The target is the L,D-TPase catalytic domain-containing protein from Aneurinibacillus: MPALAPMAAVVGKYGFALPEQKKEGDCKTPAGIYKIGTAFGTAARPRGLKMPYRPVTRRDYWVDDKTSPEYNTWVHYEGNPAKRWKSFERLAIPLYKYALVIRYNDDPIMPGKGSAIFMHIWRGPSSYTAGCVALARANLLAVLKWLDPDKSPVIIQGTEPFIFSLLKRRHGTQC

The starting design is an antibody Fv, with H: and L: marking heavy- and light-chain residues, each chain numbered sequentially, and target residues left unprefixed: VH: EVQLVQSGAEVKKPGASVKVSCKASGYTNFEQYIHWVRQAPGQGLEWMGRIIPLDGATNYAQKFQGRVTMTRDTSISTAYMELSRLRSDDTAVYYCARQQVPYWGQGTLVTVSS VL: QSVLTQPPSVSEAPRQRVTISCSGSSSIIQTDLVHWYQQLPGKAPKLLIYYVDNRRAGVSDRFSGSKSGTSASLAISGLQSEDEADYYCAAYDTDERMWVFGGGTKLTVL

Here is the predicted structure of the unmutated complex.
Amino acid sequence: MPALAPMAAVVGKYGFALPEQKKEGDCKTPAGIYKIGTAFGTAARPRGLKMPYRPVTRRDYWVDDKTSPEYNTWVHYEGNPAKRWKSFERLAIPLYKYALVIRYNDDPIMPGKGSAIFMHIWRGPSSYTAGCVALARANLLAVLKWLDPDKSPVIIQGTEPFIFSLLKRRHGTQC
Amino acid sequence: EVQLVQSGAEVKKPGASVKVSCKASGYTNFEQYIHWVRQAPGQGLEWMGRIIPLDGATNYAQKFQGRVTMTRDTSISTAYMELSRLRSDDTAVYYCARQQVPYWGQGTLVTVSS
Amino acid sequence: QSVLTQPPSVSEAPRQRVTISCSGSSSIIQTDLVHWYQQLPGKAPKLLIYYVDNRRAGVSDRFSGSKSGTSASLAISGLQSEDEADYYCAAYDTDERMWVFGGGTKLTVL
């Protein structure tokens, strides 16, 4: 029985990619099963949130420079980021008022295979992302309040046939 | 400047456990992976496993599965490695290191002798 | 068990060039997850080269890395006495989902 009603969301402009095919900058959402990481945002911690929450400052970055040893990591840095990395995301932006890390490409981090995959607030229901999953603010808050780190939450991303095939392998074809 | 500072040397008897700490300092983001690597006297480097301090997820080398426990306390930016049922061949310097980055701890000598 | 093979030792005269090899199976070397470390006596290892051929900031351009087939190489040109150290390669084994270190190479500058 679903814990929440279905919610509209948007994904990468060019759809989904398997991890072995996904590349930095391809505007695709990674298909597969991924662990949920920390919640974060520019706003104060939402009431009722059980997930870890990290407030974002103007000195918080997510590195998407594929030549950096810090590629696909969150770095707090007091210096000039443009002198340290060829490319990075600033985390203190309006779309990340509330956000959630989707743990793609982090075990191990493969350089250039894609970075900075979050669940965040959408610009609107017709505004696709560069690879993140985005939904309305109220729906994102409902998801955040529902999540329980003690339950080892995951997200399963992909087309319906892909997800069905993936779930069948986990439940029906283990022999 | 980013530094990983480890706890001091320990002497243990066979059968005991040891817990080594690794504290991140400077403006390092502790959410990155912390790896543990050991080096027995006169020997090479041996990967033991890693922890993601943000959520506590671990991955252990098969050799240490069942004897090693890696934990962290994010409030003090500290990772821990505990090795149980120590034997004399566990005598080594134990290092923590950040994920694929240039920062290693100074090492912690653990001596196991009767 | 996964193995990365390095020569146990290499030696060469000052100002010359040396190459240290690191060989493994295709599941280990064919990814770009290959790193090189320098370890001075009594010190922790220091990252020199990451992702095959990227030099860590502050590392001299006398150090370079490359990869071909199932082998990776660290090259050191213009050898100096302070280059005497143990050198380790490391790579990620995608089949075993673990990091593997080579056995180490002792460099002597004669």

Every structure and every change in binding described here is computed; none has been measured.

Trial 1. How does the H:Gln32 to Phe substitution alter the interaction between the binder and the target?

Prediction: It leaves the interaction essentially unaltered, so the starting design remains the running best. H:Gln32, in CDR-H1, rests on Thr73. Phe loses that contact, while nearby H:Asn29 picks up one with Arg54. The Thr73 contact probably contributes little.

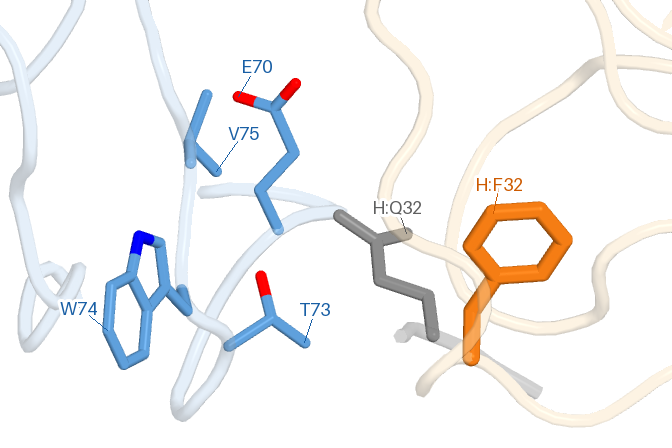
H:Gln32 to Phe near Thr73 and Trp74, with the old side chain gray, the new one orange and the target's residues blue. The close-ups each come from a single predicted structure, whose polar contacts are dashed; the text follows the consensus of the predictions, so the two can differ.

Trial 2. Does L:Tyr50 to Met reduce the binder's affinity for the target?

Prediction: Yes, affinity seems to decrease, and the running best stays as it was. L:Tyr50 is a framework residue beside CDR-L2. Its side chain hydrogen-bonds to the backbone of Thr67 and covers Thr67, Ser68 and Pro69. Met touches only Pro69. The likely reason is that Met offers neither a hydroxyl for the hydrogen bond nor an aromatic ring.

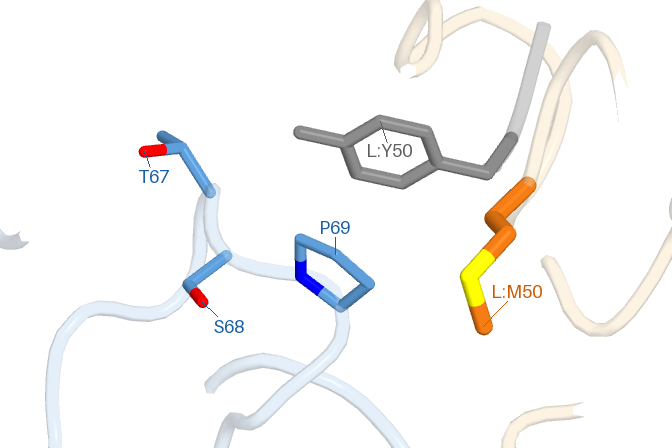
L:Tyr50 to Met, shown with Thr67, Ser68 and Pro69.

Trial 3. Before I put L:Leu33 to Val together with L:Tyr50 to Met on the order sheet, tell me: does the pair hurt binding to the target?

Prediction: Yes, binding suffers, and the pair is not carried forward. In CDR-L1, Val33 still meets Pro108 and Met110, as Leu did. Met50 loses all steady contact with the target. The binder also shifts, bringing H:Gln100 against Pro69 and letting L:Tyr51 hydrogen-bond to the backbone of Ile109. Losing the Tyr at L:50 is a plausible cause, since Met was unfavorable there alone, but this pair doesn't isolate the effect of Val33.

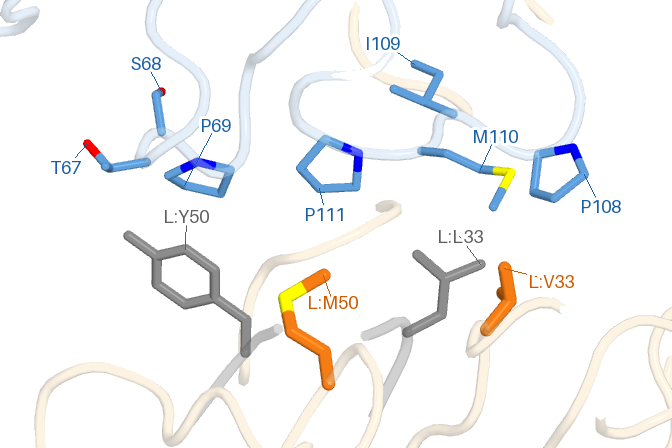
L:Leu33 to Val and L:Tyr50 to Met, shown with target residues including Thr67, Pro69, Pro108 and Met110.

Trial 4. Is the variant with H:Arg50 to Pro and L:Tyr50 to Leu likely to gain or lose affinity for the target?

Prediction: Likely to lose affinity, and by a large margin; the running best is unchanged. In CDR-H2, H:Arg50 forms a salt bridge with Asp107, while L:Tyr50 makes its hydrogen bond and contacts around Thr67. The modelled complex for the new pair is too uncertain for its contacts to be read. Still, Pro cannot form a salt bridge and Leu's side chain cannot hydrogen-bond, so both polar links are probably gone. Which loss matters more is unresolved.

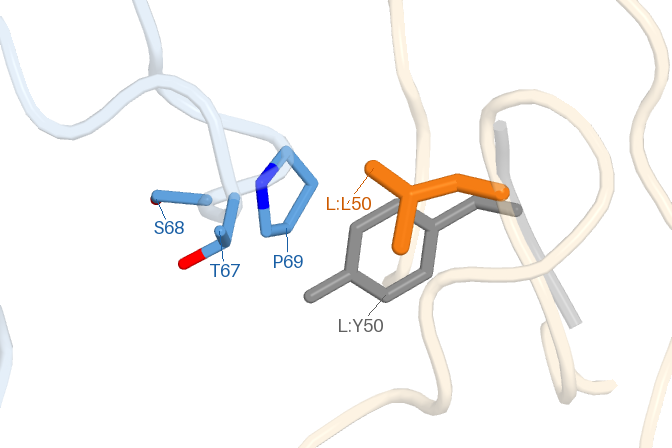
L:Tyr50 to Leu, shown with Thr67, Ser68 and Pro69.

Trial 5. What do H:Pro102 to Phe and L:Leu33 to Val, made together, do to the interaction between the binder and the target?

Prediction: The interaction is enhanced, and this double variant becomes the running best. H:Pro102, in CDR-H3, has no steady target contact; Phe102 reaches Pro69. Val33 keeps Met110 but gives up Pro108, which H:Gln100 now covers. L:Tyr51 gains a hydrogen bond to the backbone of Ile109, while H:Tyr33 loses one to the backbone of Asp106. The new nonpolar contact between Phe and Pro69 may help, but the two substitutions arrive together and the credit can't be divided.

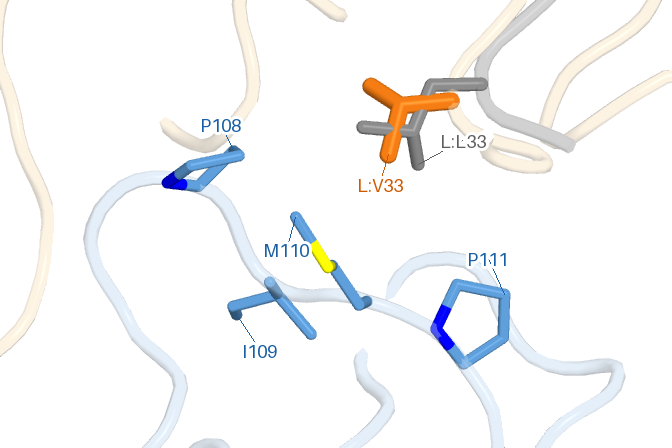
L:Leu33 to Val, shown with Pro108, Ile109, Met110 and Pro111.

Trial 6. Do L:Tyr50 to Phe and L:Tyr51 to Leu together reduce the binder's affinity for the target?

Prediction: Yes, affinity seems to drop sharply, and the running best stands. Phe50 still covers Thr67, Ser68 and Pro69, and Leu51, in CDR-L2, still touches Pro111. What disappears is a pair of hydrogen bonds, from Tyr50 to the backbone of Thr67 and from Tyr51 to the backbone of Ile109. A new contact between H:Glu31 and Thr38 doesn't make up for it. Losing both hydroxyls is the likely problem, though the pair can't say which counts more.

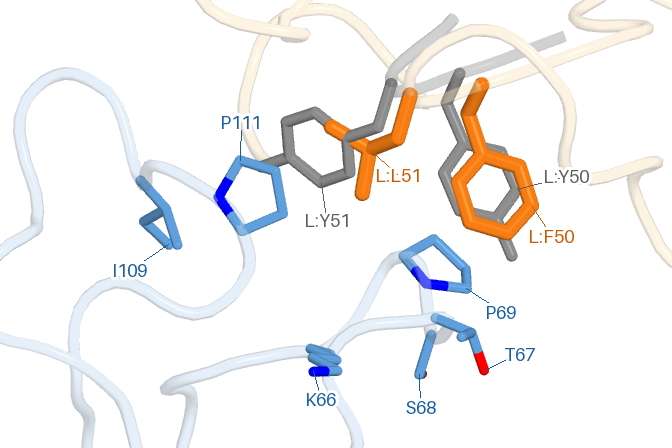
L:Tyr50 to Phe and L:Tyr51 to Leu, shown with target residues including Thr67, Pro69, Ile109 and Pro111.

Trial 7. Before I put L:Tyr51 to Glu on the order sheet, tell me: does it hurt binding to the target?

Prediction: Yes, binding suffers, so Tyr51 stays in the running best. Glu keeps a contact with Pro111 but loses the hydrogen bond to the backbone of Ile109. Elsewhere, H:Gln99 gains a hydrogen bond to the backbone of Pro69. A charged side chain probably suits nonpolar Pro111 less well than an aromatic one.

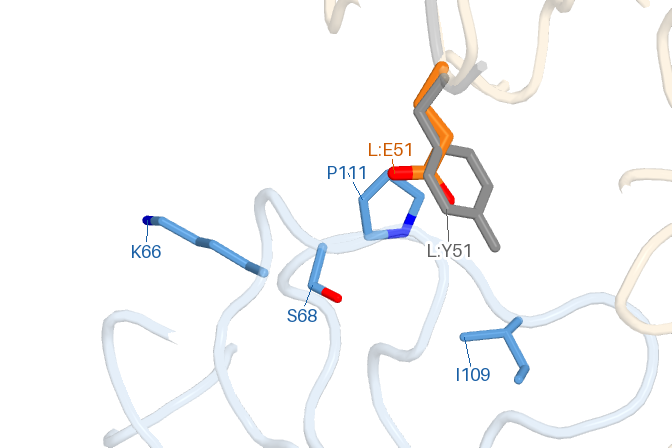
L:Tyr51 to Glu, shown with target residues including Ile109 and Pro111.

Trial 8. Is the L:Asn54 to Glu variant likely to gain or lose affinity for the target?

Prediction: Likely neither; affinity probably holds, and the running best is kept. L:Asn54 lies in CDR-L2 against Thr67, and Glu occupies the same spot with the same contact. The added negative charge apparently finds nothing here to help or harm it much.

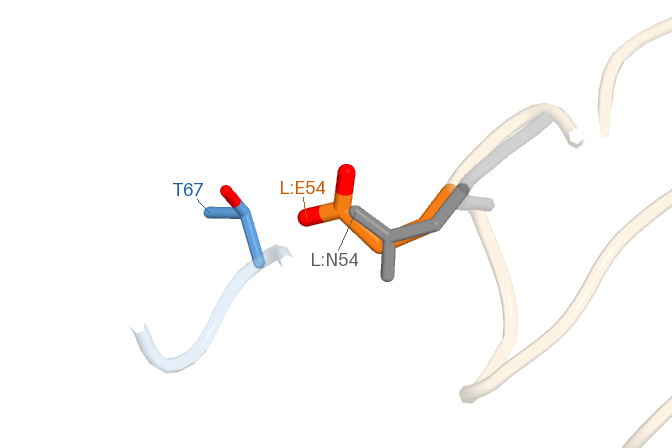
L:Asn54 to Glu, shown with Thr67.

Trial 9. How do H:Glu31 to Gln and H:Gln99 to Val, made together, alter the interaction between the binder and the target?

Prediction: The interaction is diminished, and neither substitution is carried forward. In CDR-H1, Glu31 hydrogen-bonds to the backbone of Thr38; Gln31 merely grazes Thr38, Arg54 and Trp74. In CDR-H3, residue 99 has only marginal contacts either way, with Pro69 and Glu70 before and with Pro69 and Thr73 after. H:Asn29 settles against Trp74. The lost hydrogen bond at H:31 is a reasonable suspect, but the pair leaves this unproven.

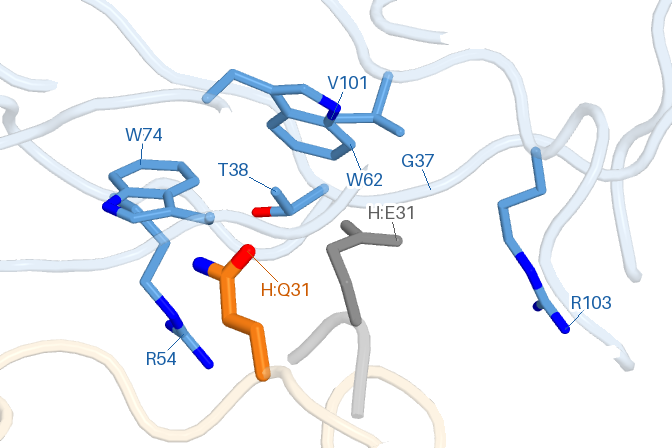
H:Glu31 to Gln, shown with target residues including Thr38, Arg54 and Trp74.

Trial 10. Does L:Thr94 to Leu reduce the binder's affinity for the target?

Prediction: No, affinity seems steady, and the running best doesn't change. L:Thr94, in CDR-L3, only skims Met110, whereas the larger, nonpolar Leu makes firm contact with it. H:Phe30 also reaches Arg54, and H:Tyr33 hydrogen-bonds to the backbone of Asp106. The contacts don't explain why these additions bring no expected gain.

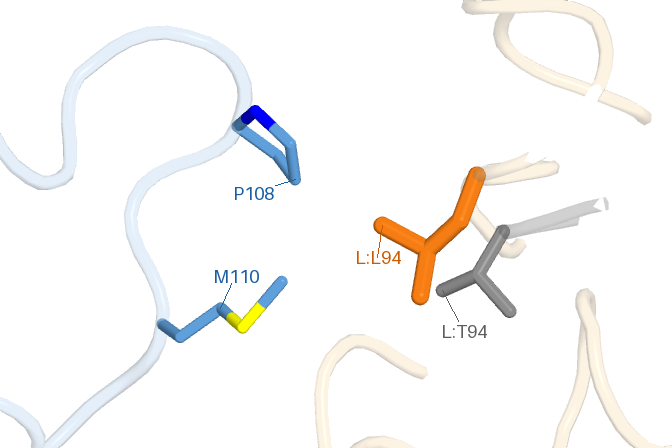
L:Thr94 to Leu, shown with Pro108 and Met110.

Trial 11. Before I put H:Gln100 to Asn on the order sheet, tell me: does it hurt binding to the target?

Prediction: No, it's essentially neutral, and the running best keeps Gln. From CDR-H3, Gln100 touches Pro108 and Ile109 and hydrogen-bonds to the backbone of Ile109. Asn keeps the hydrogen bond and the Ile109 contact but loses Pro108. Both side chains end in an amide, which probably explains why the shorter one serves about as well.

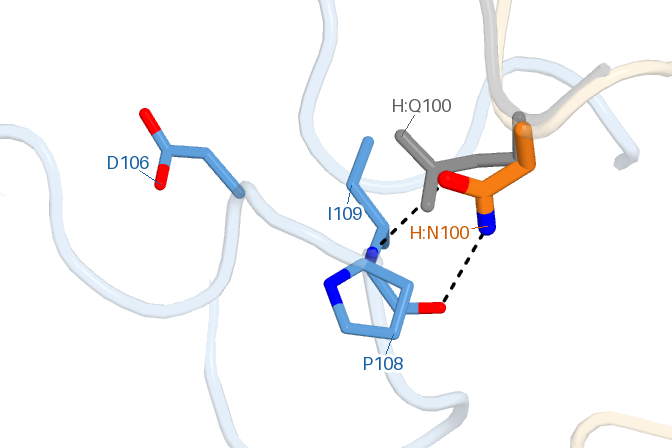
H:Gln100 to Asn, shown with Asp106, Pro108 and Ile109.

Trial 12. Is the H:Arg50 to Gln variant likely to gain or lose affinity for the target?

Prediction: Likely to gain affinity, and Gln50 joins the running best. The salt bridge from Arg50 to Asp107 gives way to a hydrogen bond from Gln50 to the same residue. Gln is neutral but still polar enough to engage Asp107. Why this exchange should be an improvement, rather than merely tolerable, isn't clear from the contacts.

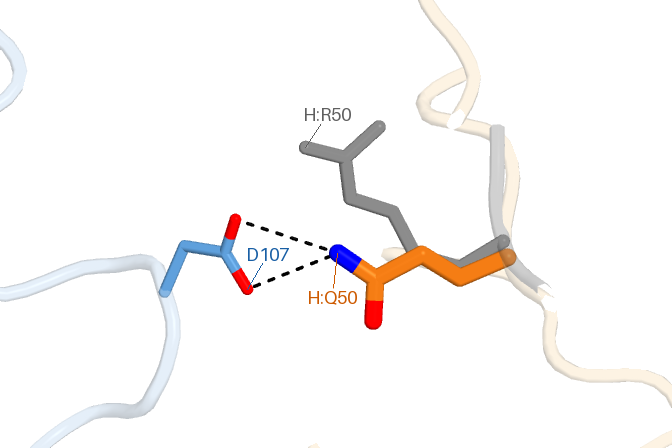
H:Arg50 to Gln, shown with Asp107.

Trial 13. What happens to the interaction between the binder and the target when H:Gln32 to Phe is combined with H:Gln50 to Arg?

Prediction: The interaction is left about where it was, and the running best remains. Arg50 regains its salt bridge with Asp107 but sits close to Lys35, another positive charge. Phe32 gives up a faint touch on Thr73. Around them, H:Asn29 trades its hydrogen bond to the backbone of Trp74 for contact with Arg54, and H:Glu31 loses its hydrogen bonds to Thr38. In return, H:Tyr33 hydrogen-bonds to Asp106 and H:Leu54 meets Thr38. Gains and losses may roughly cancel.

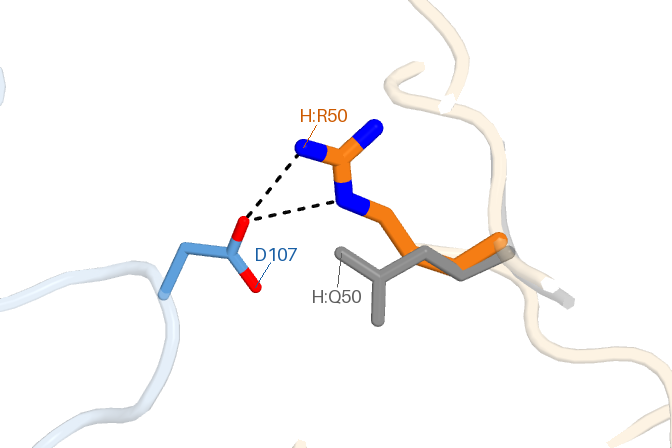
H:Gln50 to Arg, shown with Asp107.

Trial 14. Do L:Val33 to Pro and L:Tyr51 to Phe together reduce the binder's affinity for the target?

Prediction: No, affinity seems steady, and the running best is retained. Pro33 stays on Pro108 but leaves Met110. Phe51 stays on Pro111 but cannot make Tyr's hydrogen bond to the backbone of Ile109. On the heavy chain, Glu31 and Leu54 settle against Thr38 and Ile52 against Arg103, while Glu31 loses a hydrogen bond to Thr38 and Tyr33 one to Arg103. Keeping an aromatic ring beside Pro111 may soften the loss at L:51.

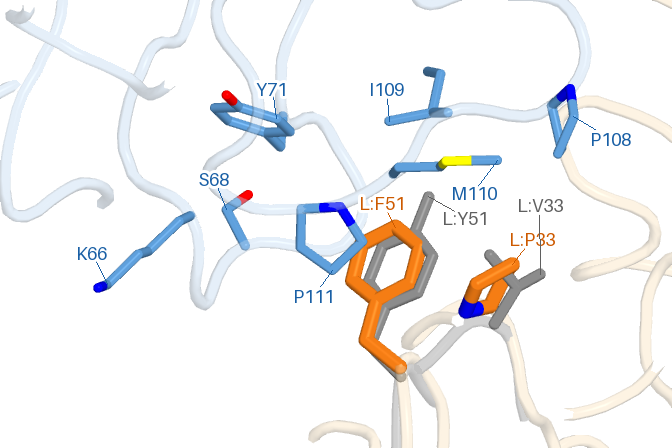
L:Val33 to Pro and L:Tyr51 to Phe, shown with target residues including Pro108, Ile109, Met110 and Pro111.

Trial 15. Before I put H:Thr28 to Ile and L:Arg97 to Asp on the order sheet, tell me: do they hurt binding to the target?

Prediction: No, the pair is essentially neutral, and the running best is unchanged. H:28, in CDR-H1, has no steady target contact with either side chain. L:Arg97, in CDR-L3, has only a marginal contact with Asp107, and Asp97 has none. H:Tyr27 gains contact with Arg54, and H:Tyr33 a hydrogen bond to Asp107. Two negative charges would normally repel, but so slight a contact probably leaves little to lose.

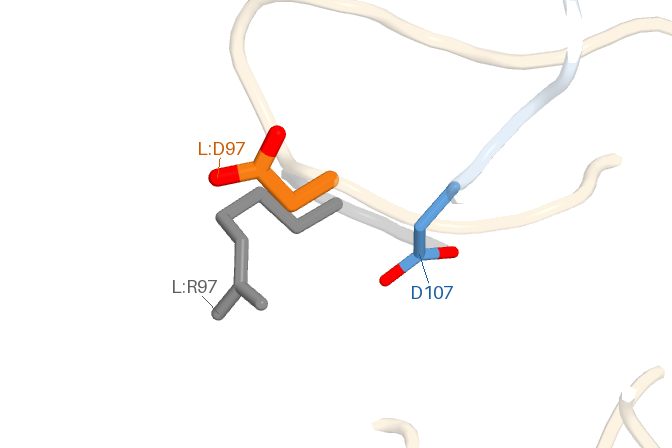
L:Arg97 to Asp, shown with Asp107.

Trial 16. Is the L:Asn54 to Gln variant likely to gain or lose affinity for the target?

Prediction: Likely neither; affinity probably holds, and Asn54 stays in the running best. Asn brushes Thr67, and the longer Gln rests on it more firmly. The polar amide is unchanged, and the extra reach seems to add little.

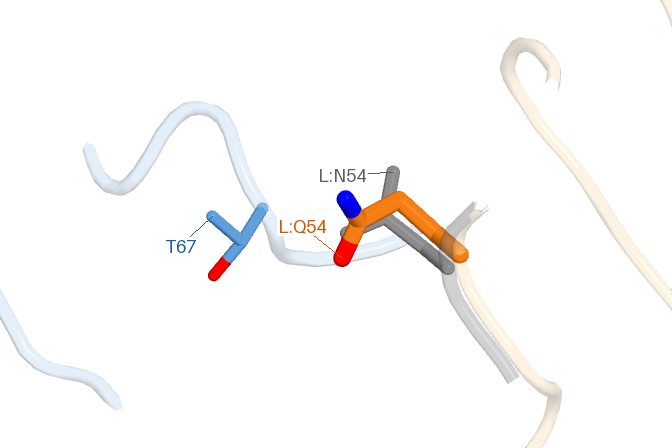
L:Asn54 to Gln, shown with Thr67.

Trial 17. How does the H:Ala57 to Ser substitution alter the interaction between the binder and the target?

Prediction: It leaves the interaction essentially unaltered, and the running best stands. In CDR-H2, both Ala57 and Ser57 just graze Lys35. H:Glu31 gains contact with Thr38 and a hydrogen bond from its own backbone to Arg103, while H:Tyr33 loses a hydrogen bond to Arg103 and H:Asp55 its salt bridge there. The contacts don't show why those losses cost so little.

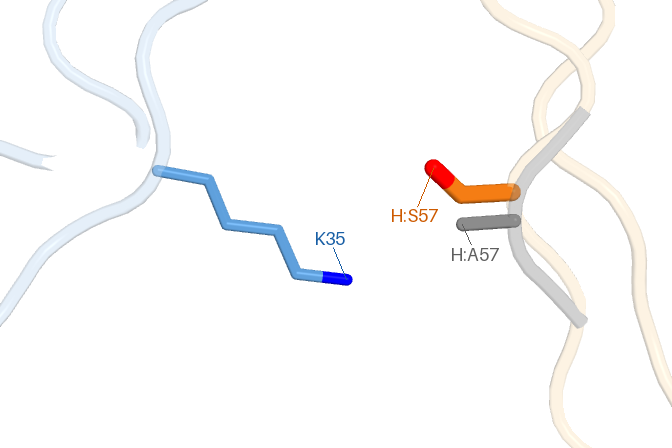
H:Ala57 to Ser, shown with Lys35.

The overall best is the design from trial 12, carrying H:Pro102 to Phe, L:Leu33 to Val and H:Arg50 to Gln, and it is predicted to bind far better than the start: VH: EVQLVQSGAEVKKPGASVKVSCKASGYTNFEQYIHWVRQAPGQGLEWMGQIIPLDGATNYAQKFQGRVTMTRDTSISTAYMELSRLRSDDTAVYYCARQQVFYWGQGTLVTVSS VL: QSVLTQPPSVSEAPRQRVTISCSGSSSIIQTDVVHWYQQLPGKAPKLLIYYVDNRRAGVSDRFSGSKSGTSASLAISGLQSEDEADYYCAAYDTDERMWVFGGGTKLTVL

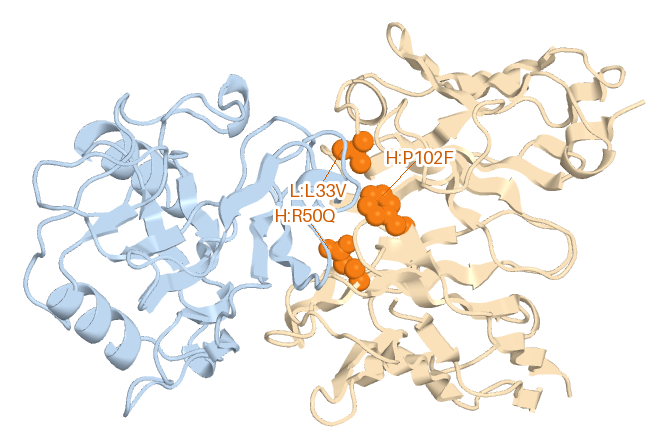
The whole final complex, with the target pale blue, the binder pale orange and the side chains that differ from the start as orange spheres.

What does this target want from a binder? The predictions most clearly favor Tyr at L:50, where an aromatic ring covers Ser68 and Pro69 and a hydroxyl bonds to the backbone of Thr67. Met alone is unfavorable there, and Leu and Phe appear only in pairs that fare far worse. At L:51, they favor an aromatic residue against Pro111 and disfavor charged Glu; Phe is tolerated, at least alongside Pro33.

Facing Asp107, H:50 wants a polar side chain that can bond to it. Gln improves on Arg in the direct comparison, though Arg paired with Phe32 comes out level, so the preference is tentative. Pro is best avoided, with the caution that it was tried only alongside Leu at L:50.

Phe at H:102, against Pro69, and Val at L:33, near Pro108 and Met110, are favored as a pair. At H:31, Glu bonds to Thr38 and looks worth keeping, though Gln was tried only with Val99. An amide at H:100, Gln or Asn, holds the backbone of Ile109. H:Asn29 bonding to the backbone of Trp74, and H:Asp55 pairing with Arg103, also belong to the final interface, but neither was varied.

Positions H:32, H:57, L:54 and L:94 look permissive, and changing them offers little expected return. Finally, extra contacts alone are a poor guide: several variants gain them with no predicted benefit.